# Replacing side chains on a minibinder for a tetratricopeptide repeat protein

The surface our binder covers is a helical face of a tetratricopeptide repeat protein from the Terrabacteria group. Two tyrosines lie among aliphatic side chains, with asparagines, lysines and a glutamate nearby. Our 86-residue minibinder meets them mainly through its first and third helices.

Here is the target: LAVLNLNKAMNLAEQLSVPRLSINPLINIGLVFLDNRQFDIARMYFLNAKKIVGDKPSKNLAIINNNLGIIAYEKKQLQDAVAIYKENEIIAKAV

And here is the starting binder: SDDDDDDEENAALIPDLMDILKRLLKHAKKNNDPNAKLLEKALDLLEEVRDGGIDASDGFASMFRVLREFFASLSEKKKKKKKKKK

Structure prediction before any mutation:
């Protein structure tokens, strides 16, 4: 149900050619798959959201990175997880 | 990579994450950030996982959920726009 509403929001953002409206739906869909332990699918949504958000420090970037760090942990890629959280420390301090 | 990298996961991850969270907590306290308590909760959960006080999977899941709430608070910097408990 929540995924269906998020898909509708993403479709609307695409119809309106305003890709930044897709950031929150992409994050929330990624969270649903993360909660279901579908890590590769969740990662795809978070990376797509990150591409739209860009490199400027922001809450959304920190949230996306936190979830990517969780996925790296769950995939046993600890150096990647640590690097992501080191990046998030910098982002949090800059916002 | 091989099994040796996997065996280093918990030993390397917990201390490194704790260092990151301690630096974030120190920064948050210096700035009087009311969400510093979320970082304290995250550190407590990591300590319990390290010490075997809770299941590692449950402990990390809870800790990451707390960190998500902390990072979600960044754009508000000030605790406005939130529904206060009522």
């Amino acid at each position: 149900l929540a995924v269906l509403n998020l898909n509708k929001a993403m479709n609307l953002a695409e119809q309106l050619s305003v890709p930044r409206l897709s950031i929150n739906p992409l994050i929330n869909i990624g969270l649903v798959f993360l909660d279901n332990r579908q890590f590769d699918i969740a990662r795809m949504y978070f990376l797509n959201a990150k591409k739209i958000v860009g490199d400027k420090p922001s809450k959304n970037l920190a949230i996306i990175n936190n979830n990517l760090g969780i996925i790296a942990y769950e995939k046993k890629q600890l150096q990647d997880a640590v690097a992501i959280y080191k990046e998030n420390e910098i982002i949090a301090k800059a916002v | 990579s091989d099994d040796d990298d996997d065996d280093e996961e918990n030993a390397a991850l917990i201390p490194d994450l704790m260092d990151i969270l301690k630096r974030l907590l120190k920064h948050a306290k210096k700035n009087n950030d009311p969400n510093a308590k979320l970082l304290e909760k995250a550190l407590d959960l990591l300590e319990e996982v390290r010490d075997g006080g809770i299941d590692a999977s449950d402990g990390f899941a809870s800790m990451f959920r707390v960190l998500r709430e902390f990072f979600a608070s960044l754009s508000e910097k000030k605790k406005k726009k939130k529904k206060k408990k009522k």

Every structure and change in binding here is a prediction, not a measurement. Each candidate makes several replacements in the current lead, the best binder so far.

## Histidine 27 to valine, phenylalanine 64 to tyrosine, phenylalanine 71 to tyrosine

This candidate is predicted to bind far more weakly. In the lead's third helix, Phe64 rests against the target's Ile70, Tyr73 and Tyr85, and Phe71 against its Ala62, Asn66, Asn88 and Ala92. Burying new hydroxyls there may be costly, but the candidate cannot be placed reliably, so we are inferring.

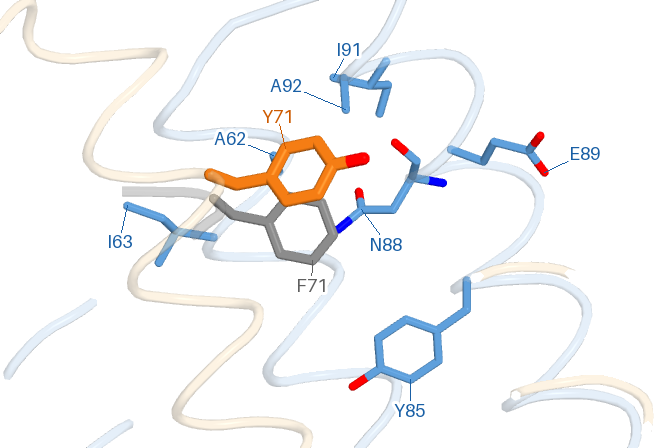
Phenylalanine 71 to tyrosine, overlaid on the lead's pose, with the old side chain gray, the new orange, and target residues including Ala62 and Asn88 blue. Here and below, any dashes link polar atoms that lie close in one sampled model; the text follows the consensus of the predictions, so the two can differ.

## Glutamate 8 to aspartate, phenylalanine 64 to leucine, arginine 68 to lysine, leucine 74 to isoleucine

The predicted effect is strongly negative, and no convincing complex emerges. These replacements preserve chemistry but change shape. Leucine lacks Phe64's flat ring, and isoleucine may fit poorly where the binder's Leu74 meets the target's Lys59, Ala92 and Val95.

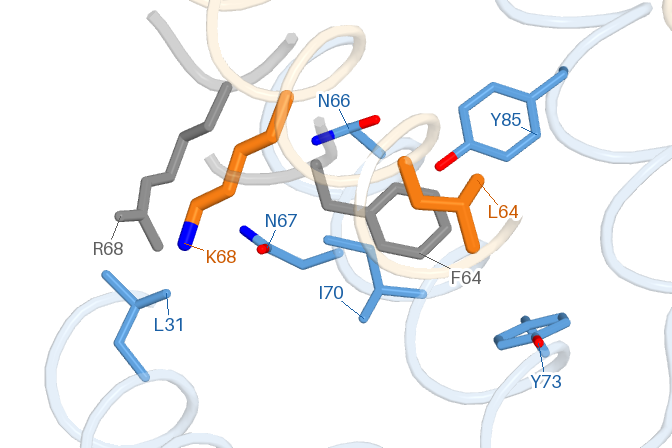
Phenylalanine 64 to leucine and arginine 68 to lysine, near the target's Asn67, Ile70 and Tyr73.

## Glutamate 9 to aspartate, phenylalanine 60 to glutamine, phenylalanine 71 to methionine, alanine 72 to isoleucine

We expect a much weaker binder, and its placement is uncertain. The third helix gives up two rings, including Phe60, which lies against the target's Tyr73. Lost aromatic packing is a plausible cause.

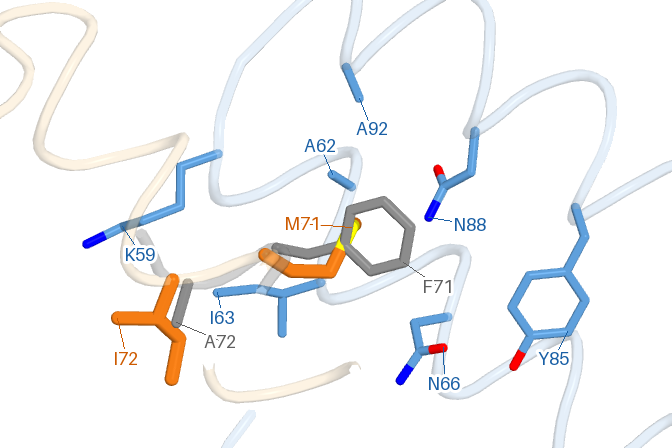
Phenylalanine 71 to methionine and alanine 72 to isoleucine, overlaid on the lead's pose near the target's Lys59, Ala62 and Ile63.

## Isoleucine 20 to leucine, arginine 23 to serine, phenylalanine 64 to alanine

Predicted binding is far weaker, with no dependable pose. Serine cannot reproduce the salt bridge from the first helix's Arg23 to the target's Glu89, and alanine probably leaves a hollow in place of Phe64.

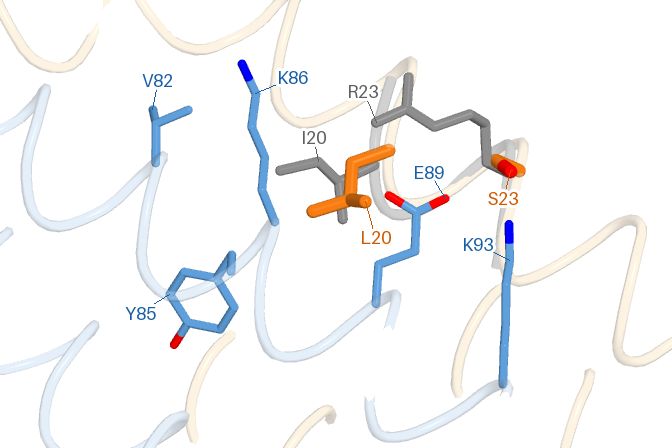
Isoleucine 20 to leucine and arginine 23 to serine, overlaid on the lead's pose near the target's Tyr85, Lys86 and Glu89.

## Asparagine 10 to aspartate, leucine 17 to methionine, arginine 68 to glutamine, glutamate 76 to aspartate

This candidate is predicted to bind more tightly and becomes the current lead, carrying all four replacements forward. Where Asn10 only grazes the surface, Asp10 hydrogen-bonds to the target's Tyr73 and forms a salt bridge with its Lys76. Met17, like leucine, rests on the target's Tyr85.

In the third helix, Gln68 trades arginine's glancing contacts for a hydrogen bond to the target's Asn67. In the fourth, Asp76 hydrogen-bonds to the backbone of the target's Lys59, whereas glutamate has no steady partner. Better-matched polar groups may explain the gain, though we cannot credit any one.

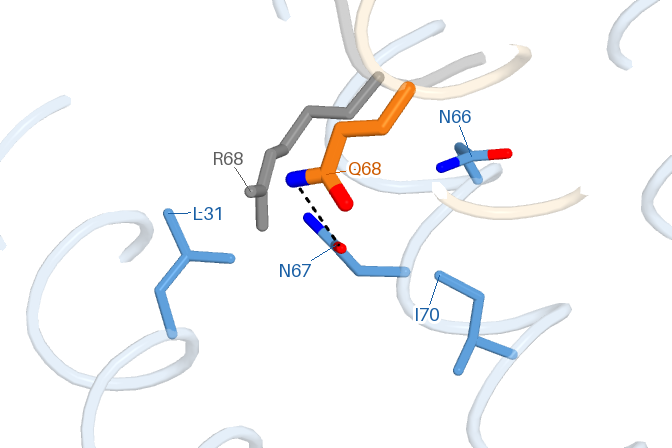
Arginine 68 to glutamine, near the target's Asn66 and Asn67.

## Leucine 24 to phenylalanine, phenylalanine 64 to valine, phenylalanine 70 to tyrosine, phenylalanine 71 to leucine

Against the new lead, the predicted effect is strongly negative. We have no trustworthy pose, but smaller aliphatic groups at binder positions 64 and 71 probably cover less of the surface around the target's Tyr85.

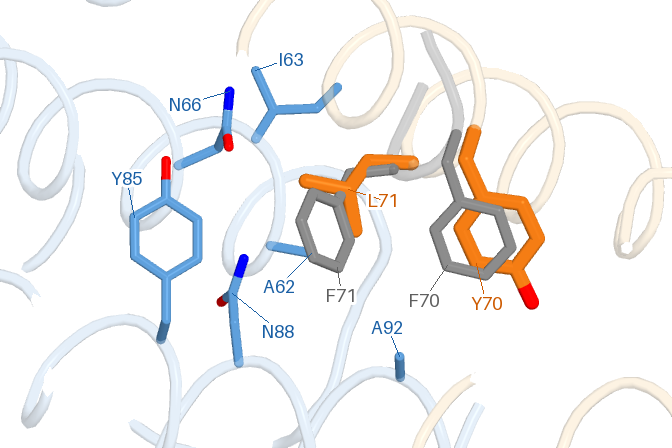
Phenylalanine 71 to leucine and phenylalanine 70 to tyrosine, overlaid on the lead's pose near the target's Asn66 and Ala92.

## Serine 57 to arginine, phenylalanine 64 to threonine, phenylalanine 70 to valine, leucine 74 to methionine

This one is expected to be a far weaker binder and finds no clear placement. The lead's Ser57 and Phe70 only brush the target, so suspicion falls more on Met74 and on small, polar Thr64, in a site lined by the target's Ile70 and tyrosines.

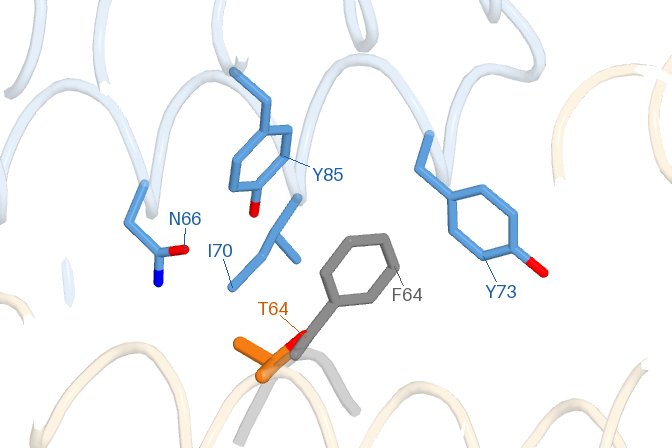
Phenylalanine 64 to threonine, overlaid on the lead's pose near the target's Ile70, Tyr73 and Tyr85.

## Isoleucine 20 to valine, arginine 23 to lysine, leucine 24 to lysine, phenylalanine 71 to glutamine

The candidate is predicted to bind much more weakly, and its geometry is unresolved. Two hydrophobic binder residues turn polar: Leu24, which lies against the target's Glu89, and Phe71. Their successors may prefer water to this surface.

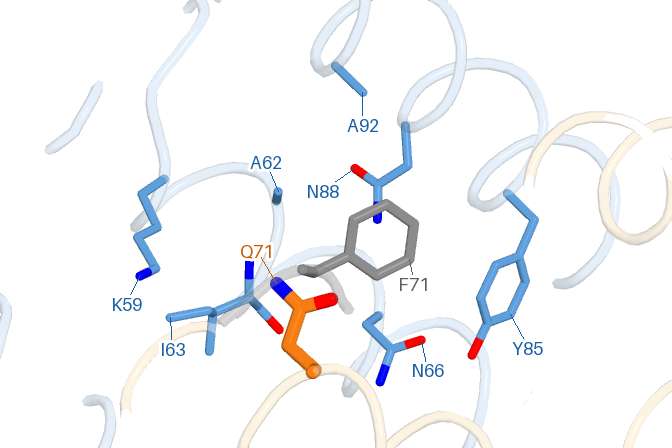
Phenylalanine 71 to glutamine, near the target's Ala62, Asn66 and Asn88.

## Isoleucine 20 to valine, phenylalanine 64 to leucine, phenylalanine 70 to tyrosine, lysine 78 to glutamine

The predicted effect is large and negative, though here we have a pose to inspect. Val20 and Leu64 keep their predecessors' partners, perhaps less snugly. The binder gains some contacts, including a salt bridge from Asp6 to the target's Lys76, but loses hydrogen bonds to the target's Lys59 and packing against its Val95.

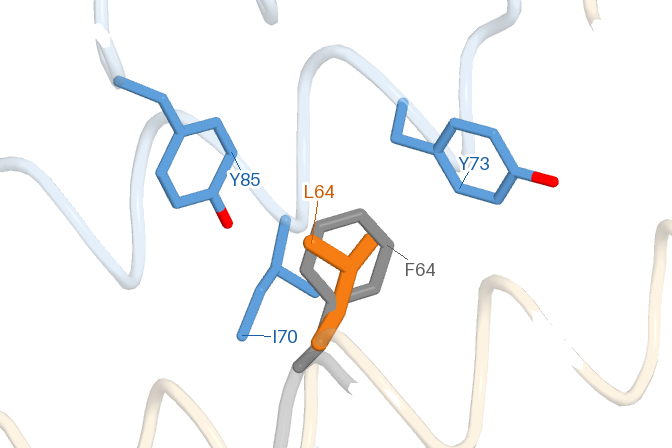
Phenylalanine 64 to leucine, beside the target's Ile70, Tyr73 and Tyr85.

## Aspartate 16 to asparagine, leucine 24 to glutamate, phenylalanine 64 to tyrosine, leucine 74 to proline

We expect a far weaker binder. Without a credible complex, we can only suggest causes: Glu24 may repel the target's Glu89, Tyr64 may bury a hydroxyl, and Pro74 may distort the loop after the third helix.

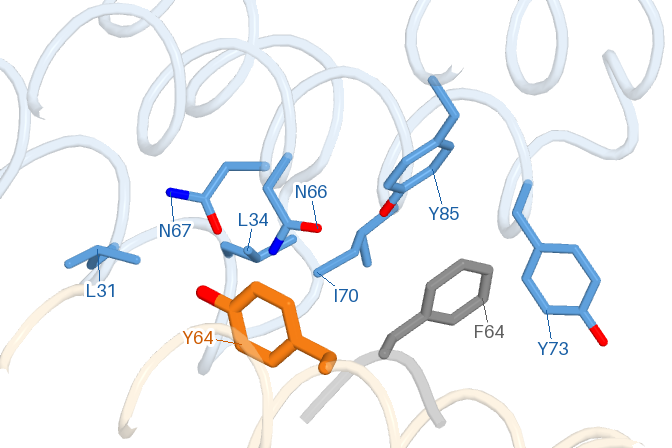
Phenylalanine 64 to tyrosine, overlaid on the lead's pose near the target's Ile70, Tyr73 and Tyr85.

## Glutamate 9 to alanine, serine 57 to proline, phenylalanine 60 to isoleucine, phenylalanine 71 to valine

Binding is predicted to be much weaker. Ile60 still meets the target's Tyr73. Val71 touches the target's Ala62, Ile63 and Asn66 but misses its Tyr85, Asn88 and Ala92, suggesting that valine is too short to span the site. The binder's Asp76 also lets go of the target's Lys59.

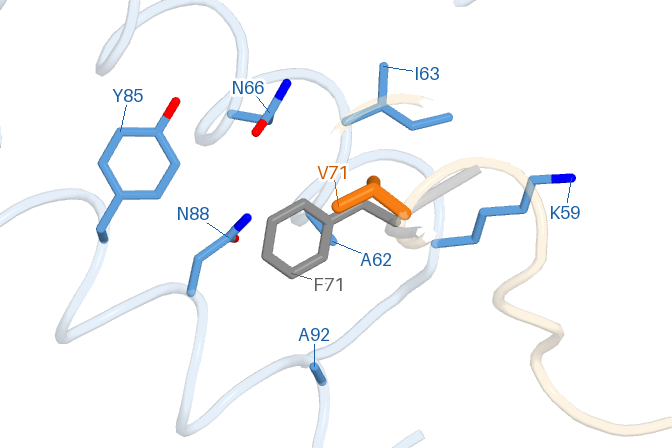
Phenylalanine 71 to valine, with the target's Ala62, Ile63, Asn66 and Asn88.

## Histidine 27 to phenylalanine, alanine 72 to valine, lysine 79 to glutamate

The predicted effect is negative. Phe27, like histidine, lies against the target's Lys93, and Val72 adds contact with the target's Ile63. However, the binder's Asp76 stops packing against the target's Lys59, so the extra bulk may be unsettling that neighborhood.

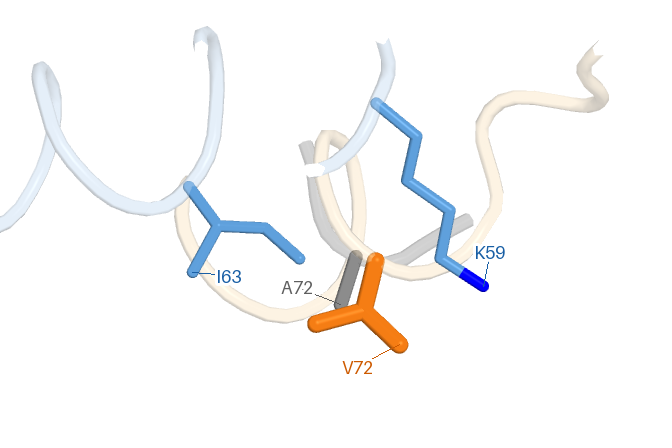
Alanine 72 to valine, beside the target's Lys59 and Ile63.

## Glutamate 9 to alanine, leucine 13 to phenylalanine, asparagine 31 to glutamine

This candidate is expected to be a stronger binder, and all three first-helix replacements pass into the current lead. In the outgoing lead, Leu13 rests only on the target's Tyr73, while Phe13 also reaches the target's Leu78 and Val82. Ala9 merely skims the surface, and Gln31 has no lasting contact.

The larger ring plausibly covers this hydrophobic patch better, although it is never tested alone. The gain comes even though the binder's Asp76 loses its hold on the target's Lys59.

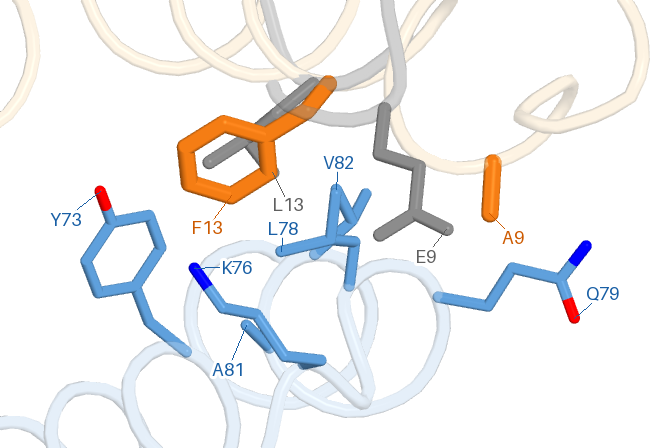
Leucine 13 to phenylalanine and glutamate 9 to alanine, near the target's Tyr73, Leu78 and Val82.

## Aspartate 10 to valine, leucine 24 to valine, phenylalanine 64 to tyrosine, phenylalanine 71 to tyrosine

This binder is predicted to bind far more weakly, with no reliable placement. The same tyrosine pair appears in our first candidate with a different companion, which strengthens the suspicion that at least one hydroxyl is poorly accommodated.

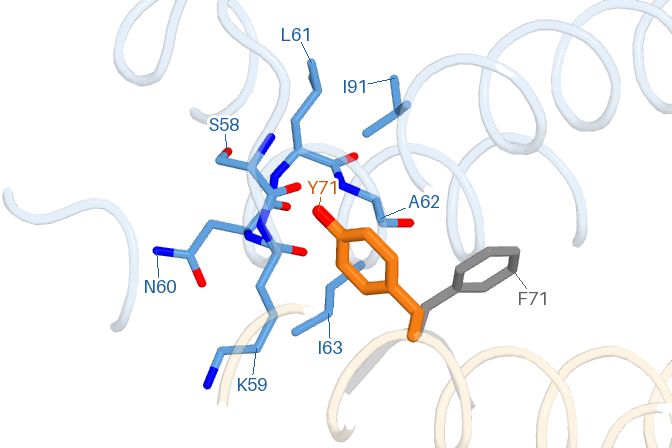
Phenylalanine 71 to tyrosine, overlaid on the lead's pose near the target's Lys59, Ala62 and Ile63.

## Phenylalanine 64 to leucine, serine 75 to glycine, lysine 79 to glutamate

The predicted effect is strongly negative. Leu64 keeps the same target neighbors, but the binder shifts and its Leu74 leaves the target's Lys59. Binder positions 75 and 79 make no steady contact, which points toward the missing ring, though glycine could also loosen the loop.

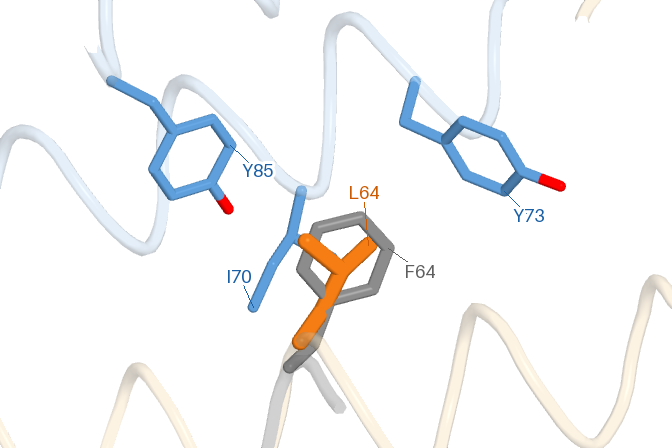
Phenylalanine 64 to leucine, among the target's Ile70, Tyr73 and Tyr85.

## Aspartate 5 to glutamate, histidine 27 to phenylalanine, lysine 82 to arginine

We expect a weaker binder. Glu5 and Arg82 have no steady partners, Phe27 stays against the target's Lys93, and Asp76 even regains its hydrogen bond to the target's Lys59. The contacts do not explain this result.

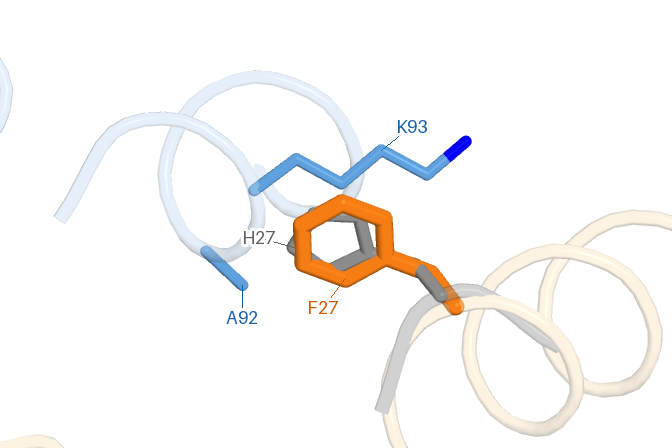
Histidine 27 to phenylalanine, beside the target's Ala92 and Lys93.

## What this target wants from a binder

The best design overall combines Asp10, Met17, Gln68 and Asp76 with Ala9, Phe13 and Gln31. It is predicted to bind far more tightly than the start, with a confidently modelled interface.

Here is its sequence: SDDDDDDEADAAFIPDMMDILKRLLKHAKKQNDPNAKLLEKALDLLEEVRDGGIDASDGFASMFRVLQEFFASLSDKKKKKKKKKK

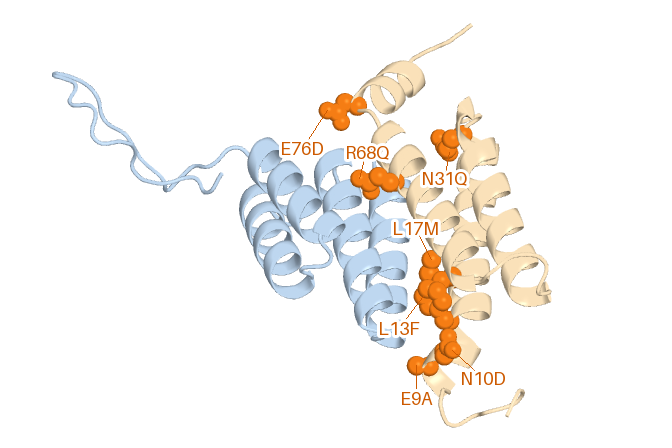
The final complex, with the target pale blue, the binder pale orange, and side chains that differ from the start as orange spheres.

The predictions favor phenylalanine at binder positions 64 and 71. Every large predicted loss replaces at least one of them, though always alongside other changes. Beside them, Phe60 and Leu67 cover the target's tyrosines, and Leu74 supplies hydrophobic contact from the loop.

On the first helix, they favor a large hydrophobic group at position 13, nonpolar side chains at 17, 20 and 24, and Arg23 opposite the target's Glu89. Short polar groups at binder positions 10, 68 and 76 accompany a gain, although their hydrogen bonds do not all persist.

The predictions argue against smaller, polar or hydroxyl-bearing side chains at 64 and 71 and, more tentatively, against phenylalanine in place of the binder's His27.